The binder covers a largely helical surface of the disease resistance N-terminal domain-containing protein from durum wheat (Triticum turgidum subsp. durum). Along this surface, a hydrophobic patch leads into a stretch rich in arginine and lysine.

The target sequence is: MAAVLASLLGSCASKLKDIIIDEAILILGVEKELTKLLRRVELIQCCINDAEKRRTKEQAVNNWLGQLRDVIYDVDEILDVARCKGSKLLADHPSPSSGKSVACKGLSVSSCFCNIVPRRDVAVRIRSLNKKIENIANDKDIFDFQQ

The starting design is a 94-residue minibinder: GVDAIIKALGVTDPEKKKRYKKYYKEFEKVMEKFVESVKNDEADPEKFHQDYLAIFDDVDEEDEEDVQKLFDNSLEYYKKKSLKVVEELVKENN

A model of the two together, with the target as the first chain:
């Protein structure tokens, strides 16, 4: 129980490091936002052990850890969704044999418009999670956690 | 028009209407730039997607869902417009 959140954070950080260079993620164009997310997770890792010790005595710290846990689960979910959507985009990339026929140019244009929504959906969700985890990170200053 | 879409979203706040018209103008610029790039045989899918996503850098979090709906109402129009440009290019080169 007490070490569960530290383990979740470590797993999340490791998954983020691996996924940032994944071809399925690179095609979505979200590397900058994922790097930002990783930095914030690593910042929180610095104080997680102190926070876990204090949660049994301080209800506000316990609530803060609950919010953190929920965000970390949401991050884990979006990374799986992103990999899935990115893999689909890689599979749906047209492979034009000539590149000059109307059919090939039309397929490329259609692909650009079909891809714009899933790219937006992933990017907006990651941006929302970055804002949530930034707020959580700022709240740790209120608690004055020890390294 | 854009006014009809904004009204259909249920937006009555004059400041929201002003912001949404501004966001939609940026969306139109990105879409028309892409249409022109197709016409010139210079289309760059990644630049198109990054230009589109950059609009959201300035969109308030509370407006994001509305703005997505606002833009989605016009995406099919610009897809068809771009495809028509491809058809015209083939006719001109034939």
């Amino acid at each position: 129980m007490a070490a569960v959140l530290a383990s979740l954070l470590g797993s999340c950080a490791s998954k983020l490091k691996d996924i940032i260079i994944d071809e399925a993620i690179l095609i979505l164009g979200v590397e900058k936002e994922l790097t930002k997310l990783l930095r914030r997770v690593e910042l929180i890792q610095c104080c997680i052990n102190d926070a876990e010790k204090r949660r049994t005595k301080e209800q506000a710290v316990n609530n803060w850890l609950g919010q953190l846990r929920d965000v970390i689960y949401d991050v884990d979910e979006i990374l799986d969704v992103a990999r899935c959507k990115g893999s689909k985009l890689l599979a749906d990339h047209p492979s034009p044999s000539s590149g000059k026929s109307v059919a090939c140019k039309g397929l490329s244009v259609s692909s650009c418009f079909c891809n714009i929504v899933p790219r937006r959906d992933v990017a907006v969700r990651i941006r929302s999670l970055n804002k949530k985890i930034e707020n959580i990170a700022n709240d740790k200053d209120i608690f004055d956690f020890q390294q | 028009g854009v006014d009809a879409i904004i009204k259909a979203l249920g937006v009555t706040d004059p400041e929201k209407k002003k912001r949404y018209k501004k966001y939609y103008k940026e969306f139109e610029k990105v879409m028309e730039k892409f249409v022109e790039s197709v016409k010139n045989d210079e289309a760059d899918p990644e630049k198109f997607h990054q230009d589109y996503l950059a609009i959201f850098d300035d969109v308030d979090e509370e407006d994001e869902e509305d703005v997505q709906k606002l833009f989605d109402n016009s995406l099919e129009y610009y897809k068809k417009k771009s495809l028509k440009v491809v058809e015209e290019l083939v006719k001109e080169n034939n």

All structures here are computed, so every effect on binding is a prediction, not a measurement. Each trial makes replacements in the baseline, the best design so far. Residues numbered above 94 belong to the target, and the rest belong to the binder unless stated otherwise.

Trial 1 makes F34M/Q68E. F34, in binder helix 2, rests against target C112 and F113, while Q68, in helix 4, touches R120. The pair makes no real difference to predicted binding. M34 keeps the same partners. E68 forms a salt bridge with R120 but also lies near the negative D121, which may cancel the benefit.

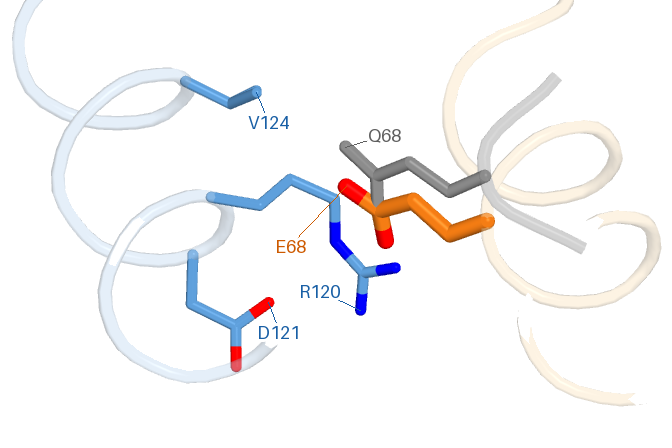
Q68E beside R120, D121 and V124, with the old side chain gray, the new one orange and target residues blue. Each close-up shows one of several predicted models, with close polar atoms joined by dashes; the discussion ignores those that don't recur across predictions.

Trial 2 makes E46Q/E64D/L83E. E46, in helix 3, pairs with R119; in helix 4, E64 grazes V124 and L83 contacts G106 and V109. Following these replacements, the target is predicted to be bound about as well as by the baseline. Q46 hydrogen-bonds to R119, D64 meets V124 and E83 only brushes the surface. Lost salt bridges may be offset by new contacts from Q68 and L75.

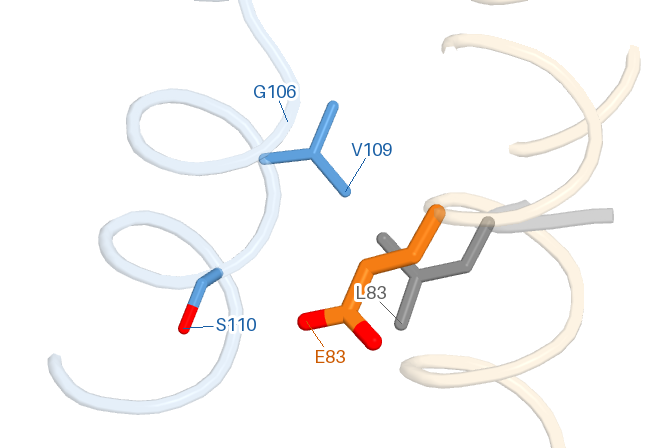
L83E near target G106, V109 and S110.

Trial 3 makes F34G/K79F. F34 touches C112 and F113, and K79, in helix 4, lies against S110 and F113. Introducing the pair sharply lowers predicted affinity. F79 reaches V109, F113 and C114, but G34 scarcely meets F113. Glycine may leave a gap and loosen its helix, although F79 could share the blame.

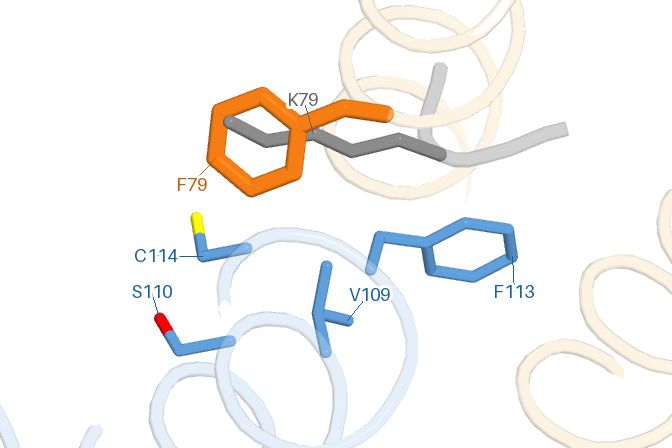
K79F among target V109, S110, F113 and C114.

Trial 4 makes V59A/L75R. V59 sits in a loop without steady target contact, while L75, in helix 4, rests on I116. When placed in the baseline, the pair shifts modeled binding very unfavorably. A59 stays off the target, and R75 lies against F113, I116 and V117. Burying a charge among these hydrophobic side chains plausibly costs more than the added contact returns.

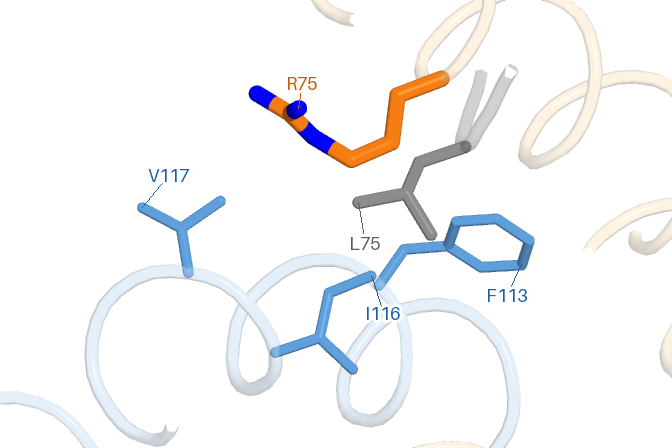
L75R with target F113, I116 and V117.

Trial 5 makes H49F/K79E. H49, in helix 3, touches I116 and hydrogen-bonds to R119 and the C112 backbone; K79 contacts S110 and F113. The pair is predicted to improve binding, and it enters the baseline. F49 lies against I116, R119 and R120, while E79 keeps F113 and hydrogen-bonds to S110. An aromatic ring can cover the nonpolar stems of arginines, and glutamate may suit a positively charged site, so either replacement could be responsible.

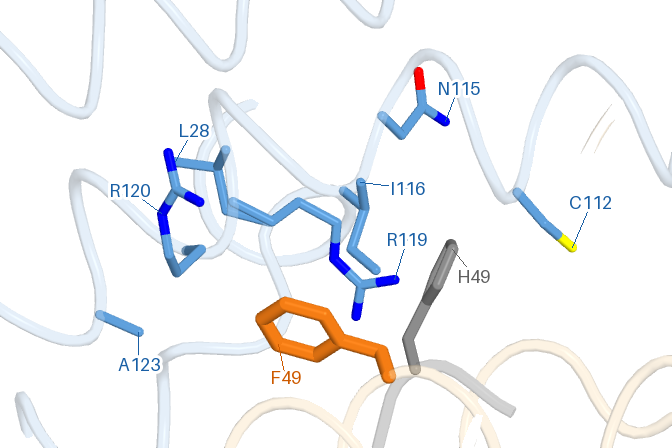
H49F among target C112, I116, R119 and R120.

Trial 6 makes V86E, at a helix 4 position that touches K105. Following this replacement, the target is expected to be bound better than by the baseline, and E86 is carried forward. It rests on V109 and hydrogen-bonds to that residue's backbone, which a valine side chain cannot do. This anchor, with new helix 3 contacts to R120, A123 and R127, apparently outweighs the salt bridges lost by D41 and E46.

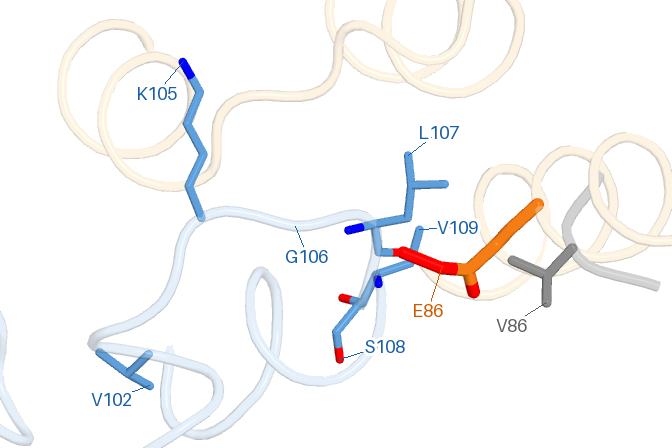
V86E beside the target segment from K105 to V109.

Trial 7 makes Q68F, replacing the glutamine that touches R120. Introducing it keeps predicted affinity about the same, so it is not retained. The ring reaches V124 as well as R120, but the extra coverage seems to add little.

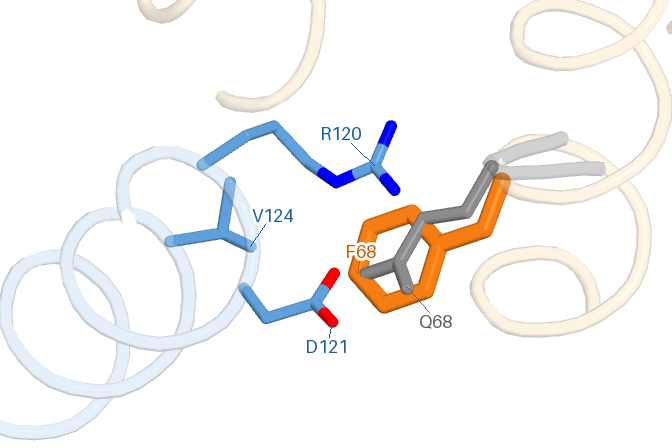
Q68F with target R120, D121 and V124.

Trial 8 makes Y52F/L53Y/F71A. In helix 3, Y52 touches I116 and hydrogen-bonds to R120, and L53 meets R120, A123 and R127. F71, in helix 4, has no steady target partner. When placed in the baseline, the set shifts predicted binding very unfavorably. The binder can no longer be positioned reliably, so its new contacts are unknown. A missing hydroxyl at 52, crowding at 53 and a weakened fold around 71 are all possible causes.

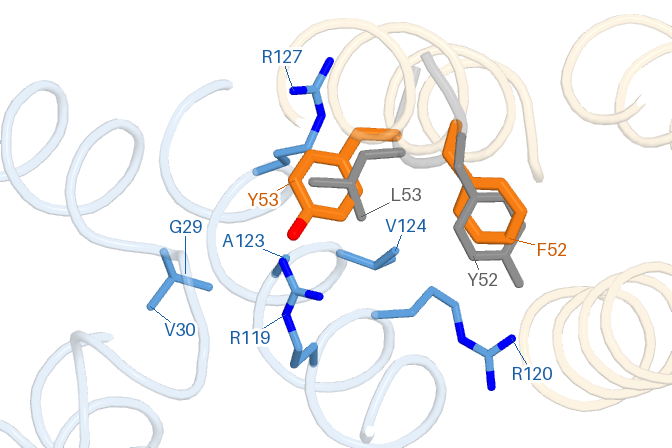
L53Y and Y52F laid onto the baseline's pose, near target R120, A123 and R127.

Trial 9 makes E79L, where the glutamate rests against F113. The replacement is expected to impair binding. L79 touches both V109 and F113, but F49, Q50 and L53 each lose a contact. Removing the negative charge or reseating the binder may cost more than the local packing gains.

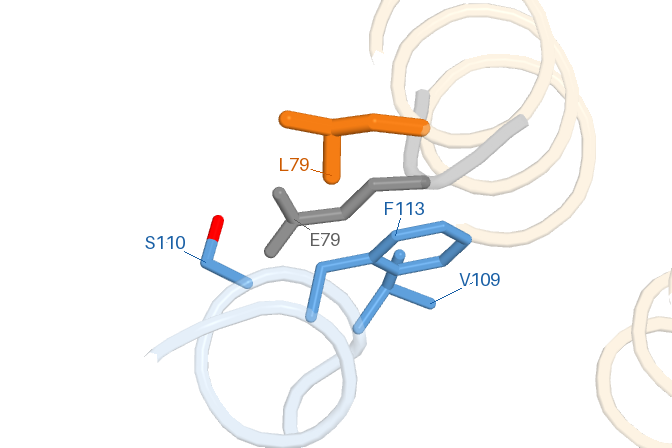
E79L near target V109, S110 and F113.

Trial 10 makes L75S/E79S, at positions touching I116 and F113, respectively. Following these replacements, the target is predicted to be bound worse than by the baseline. S79 still meets F113, but S75 loses I116 and only skims F113. Serine is probably too short and polar to stand in for leucine, and the lost charge at 79 may also matter.

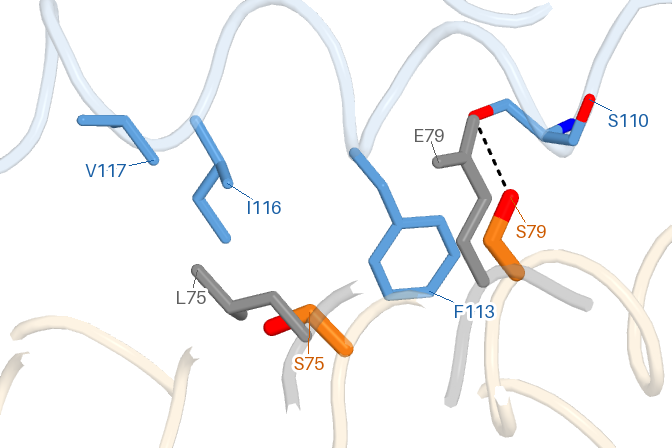
E79S and L75S with target S110, F113, I116 and V117.

Trial 11 makes V90I, near the end of helix 4, where the baseline has no steady target contact. Introducing it leaves computed affinity essentially unchanged. I90 also stays clear of the target, which likely explains the indifference.

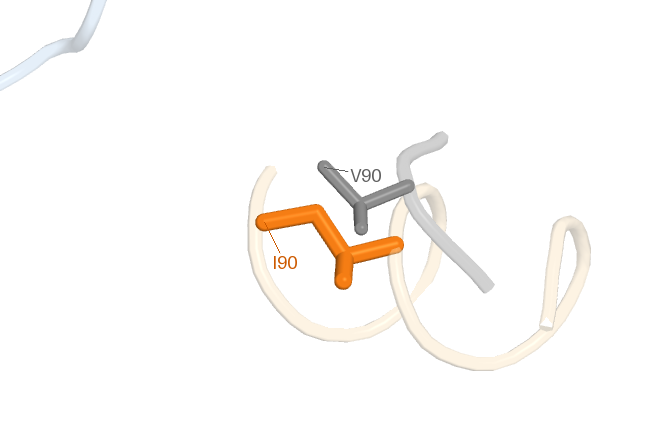
V90I, with no target residue close enough to be drawn.

Trial 12 makes F34P, removing the ring that contacts C112 and F113. When placed in the baseline, it leaves modeled binding about where it was. Although proline often disturbs helices, P34 keeps both partners, suggesting that a small nonpolar side chain can suffice here.

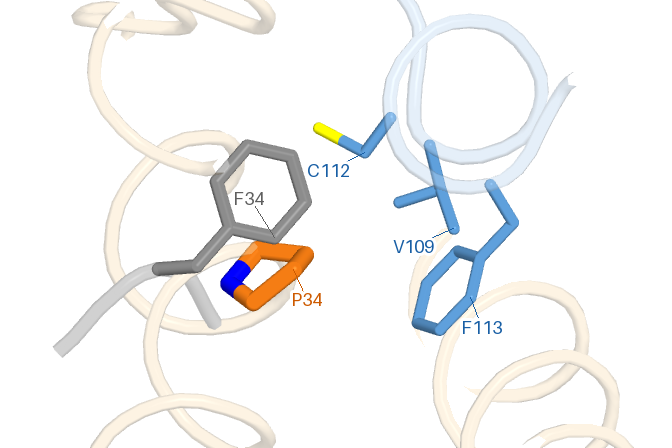
F34P beside target V109, C112 and F113.

Trial 13 makes A54P/F56W/L75V. In helix 3, A54 grazes R127 and F56 covers R120 and V124; L75 rests on I116. The set is predicted to impair binding severely. P54 and W56 keep their predecessors' partners, while V75 trades I116 for F113. Proline may strain the helix, tryptophan may be too bulky, or valine may be too short, and this trial cannot separate them.

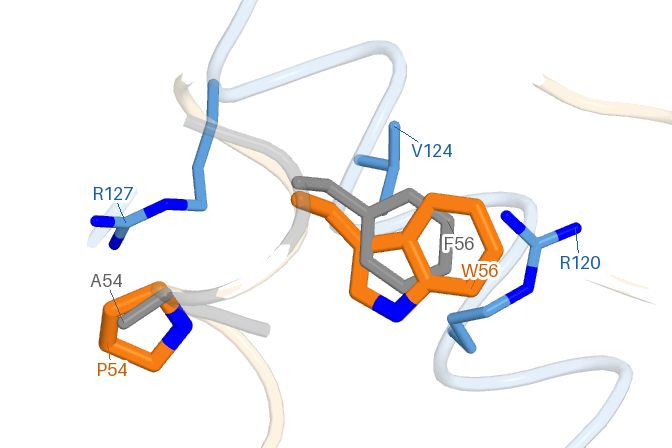
F56W and A54P with target R120, V124 and R127.

Trial 14 makes F49Y, adding a hydroxyl to the ring that touches I116, R119, R120 and A123. Following this replacement, the target is expected to be bound worse than by the baseline. Y49 hydrogen-bonds to the R119 backbone but gives up R120 and A123, and its neighbors Q50 and L53 also lose contacts. Satisfying the hydroxyl may pull the ring out of a better-packed position.

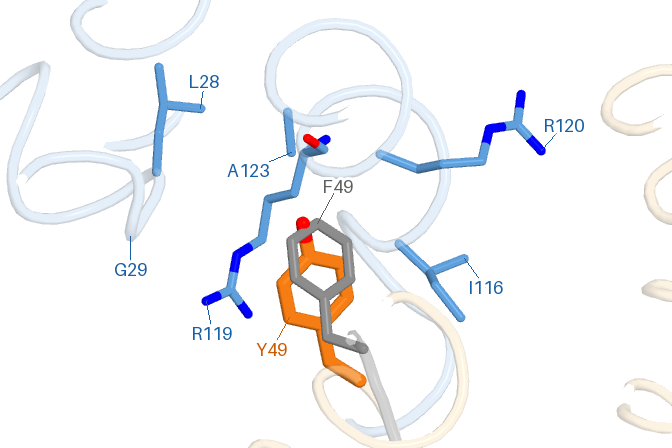
F49Y among target I116, R119, R120 and A123.

Trial 15 makes F56Q/D57S. F56 covers R120 and V124, and its neighbor D57 forms salt bridges with R127 and K131. Introducing the pair greatly lowers predicted affinity. Q56 loses V124, and S57 holds only a hydrogen bond to R127. The loss of nonpolar cover, of charge pairing, or of both could account for the drop.

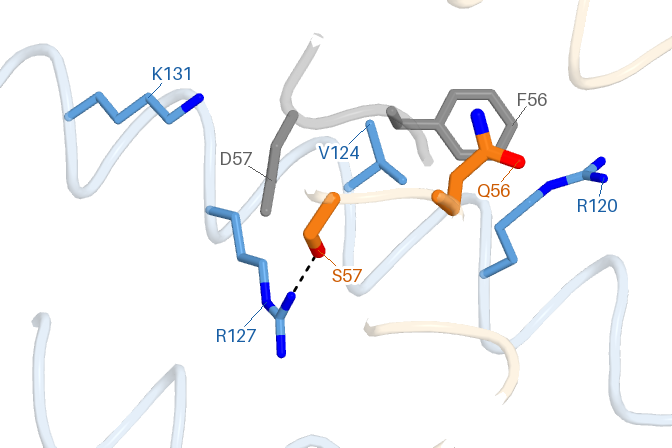
D57S and F56Q with target R120, V124, R127 and K131.

Trial 16 makes F34L/A43M/Q68F. F34 touches C112 and F113, A43 sits in a loop without steady target contact, and Q68 meets R120. When placed in the baseline, the set shifts predicted binding favorably, and all three are carried forward. L34 keeps F113, F68 spans R120, D121 and V124, and M43 reaches L107, S108, V109 and C112. Since Q68F alone changes little, the long, flexible methionine is a plausible contributor, but no trial isolates it.

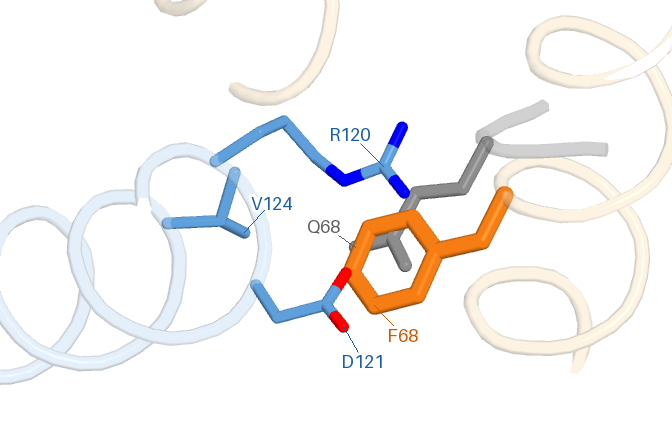
Q68F beside target R120, D121 and V124.

Trial 17 makes P45A/D57N. P45, early in helix 3, contacts L107, S111 and C112, while D57 pairs with R127 and K131. The replacements make little difference to modeled binding. A45 only brushes the target, and N57 hydrogen-bonds to R127. The salt bridges thus seem dispensable in this setting, which casts more suspicion on F56Q in trial 15.

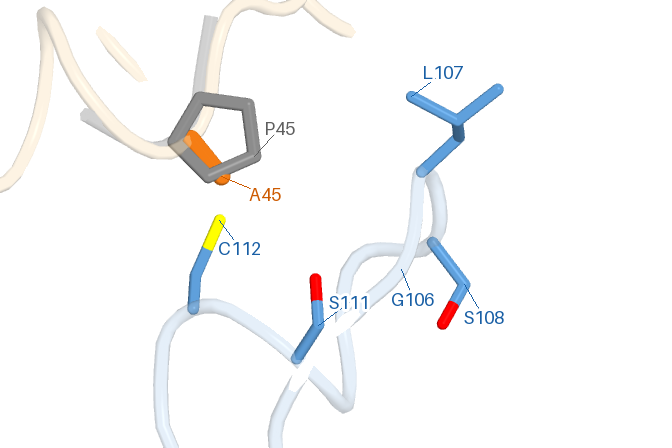
P45A near target G106, L107, S111 and C112.

Trial 18 makes P45T, at the same position against L107, S111 and C112. Following it, the target is predicted to be bound about as well as by the baseline. T45 keeps L107 and C112, though M43 loses C112. The proline ring appears unnecessary here.

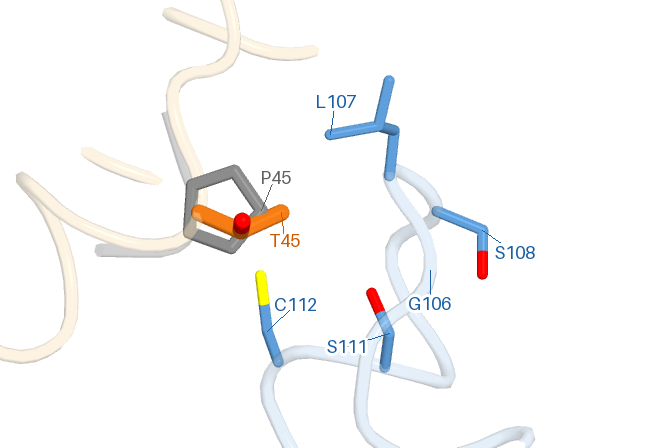
P45T near target L107, S111 and C112.

The best design overall comes from trial 16. It carries F34L/A43M/H49F/Q68F/K79E/V86E, has a confidently modeled interface and is predicted to bind far better than the starting design.

Its sequence is: GVDAIIKALGVTDPEKKKRYKKYYKEFEKVMEKLVESVKNDEMDPEKFFQDYLAIFDDVDEEDEEDVFKLFDNSLEYYEKKSLKVEEELVKENN

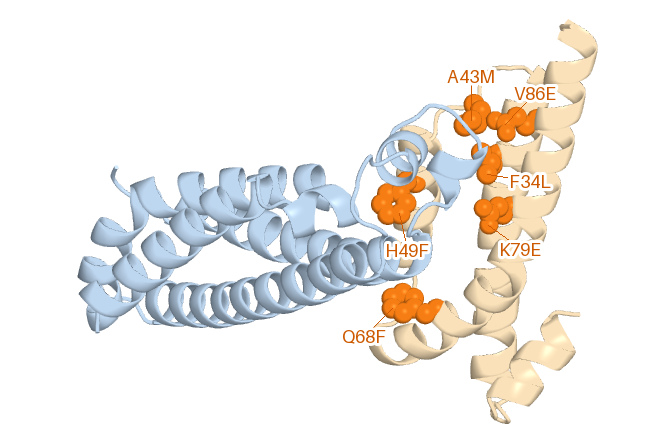
The final complex, with the target pale blue, the binder pale orange and side chains that differ from the start as orange spheres.

The predictions favor a binder that lays nonpolar side chains along the target from V109 to V124, including the stems of R119 and R120. Binder F48, F49, Y52, L53, F56 and L75 form the center of this interface. Phenylalanine is preferred to tyrosine at 49. Leucine at 75, phenylalanine at 56 and the group Y52, L53 and F71 appear worth preserving, though that evidence comes from combined replacements. Methionine at 43 extends the coverage to the target loop at L107 and S108.

Around this center, the predictions favor glutamate at 79 and at 86, where it reaches the V109 backbone. E46, D57 and D72 pair with the target's basic residues, although neutral amides seem acceptable at 46 and 57. Positions 45, 68 and 90 tolerate change, and 34 accepts several nonpolar side chains. The models argue against leucine at 79 and, less directly, against a charged or shortened side chain at 75, glycine at 34, and proline at 54 in the main contact helix.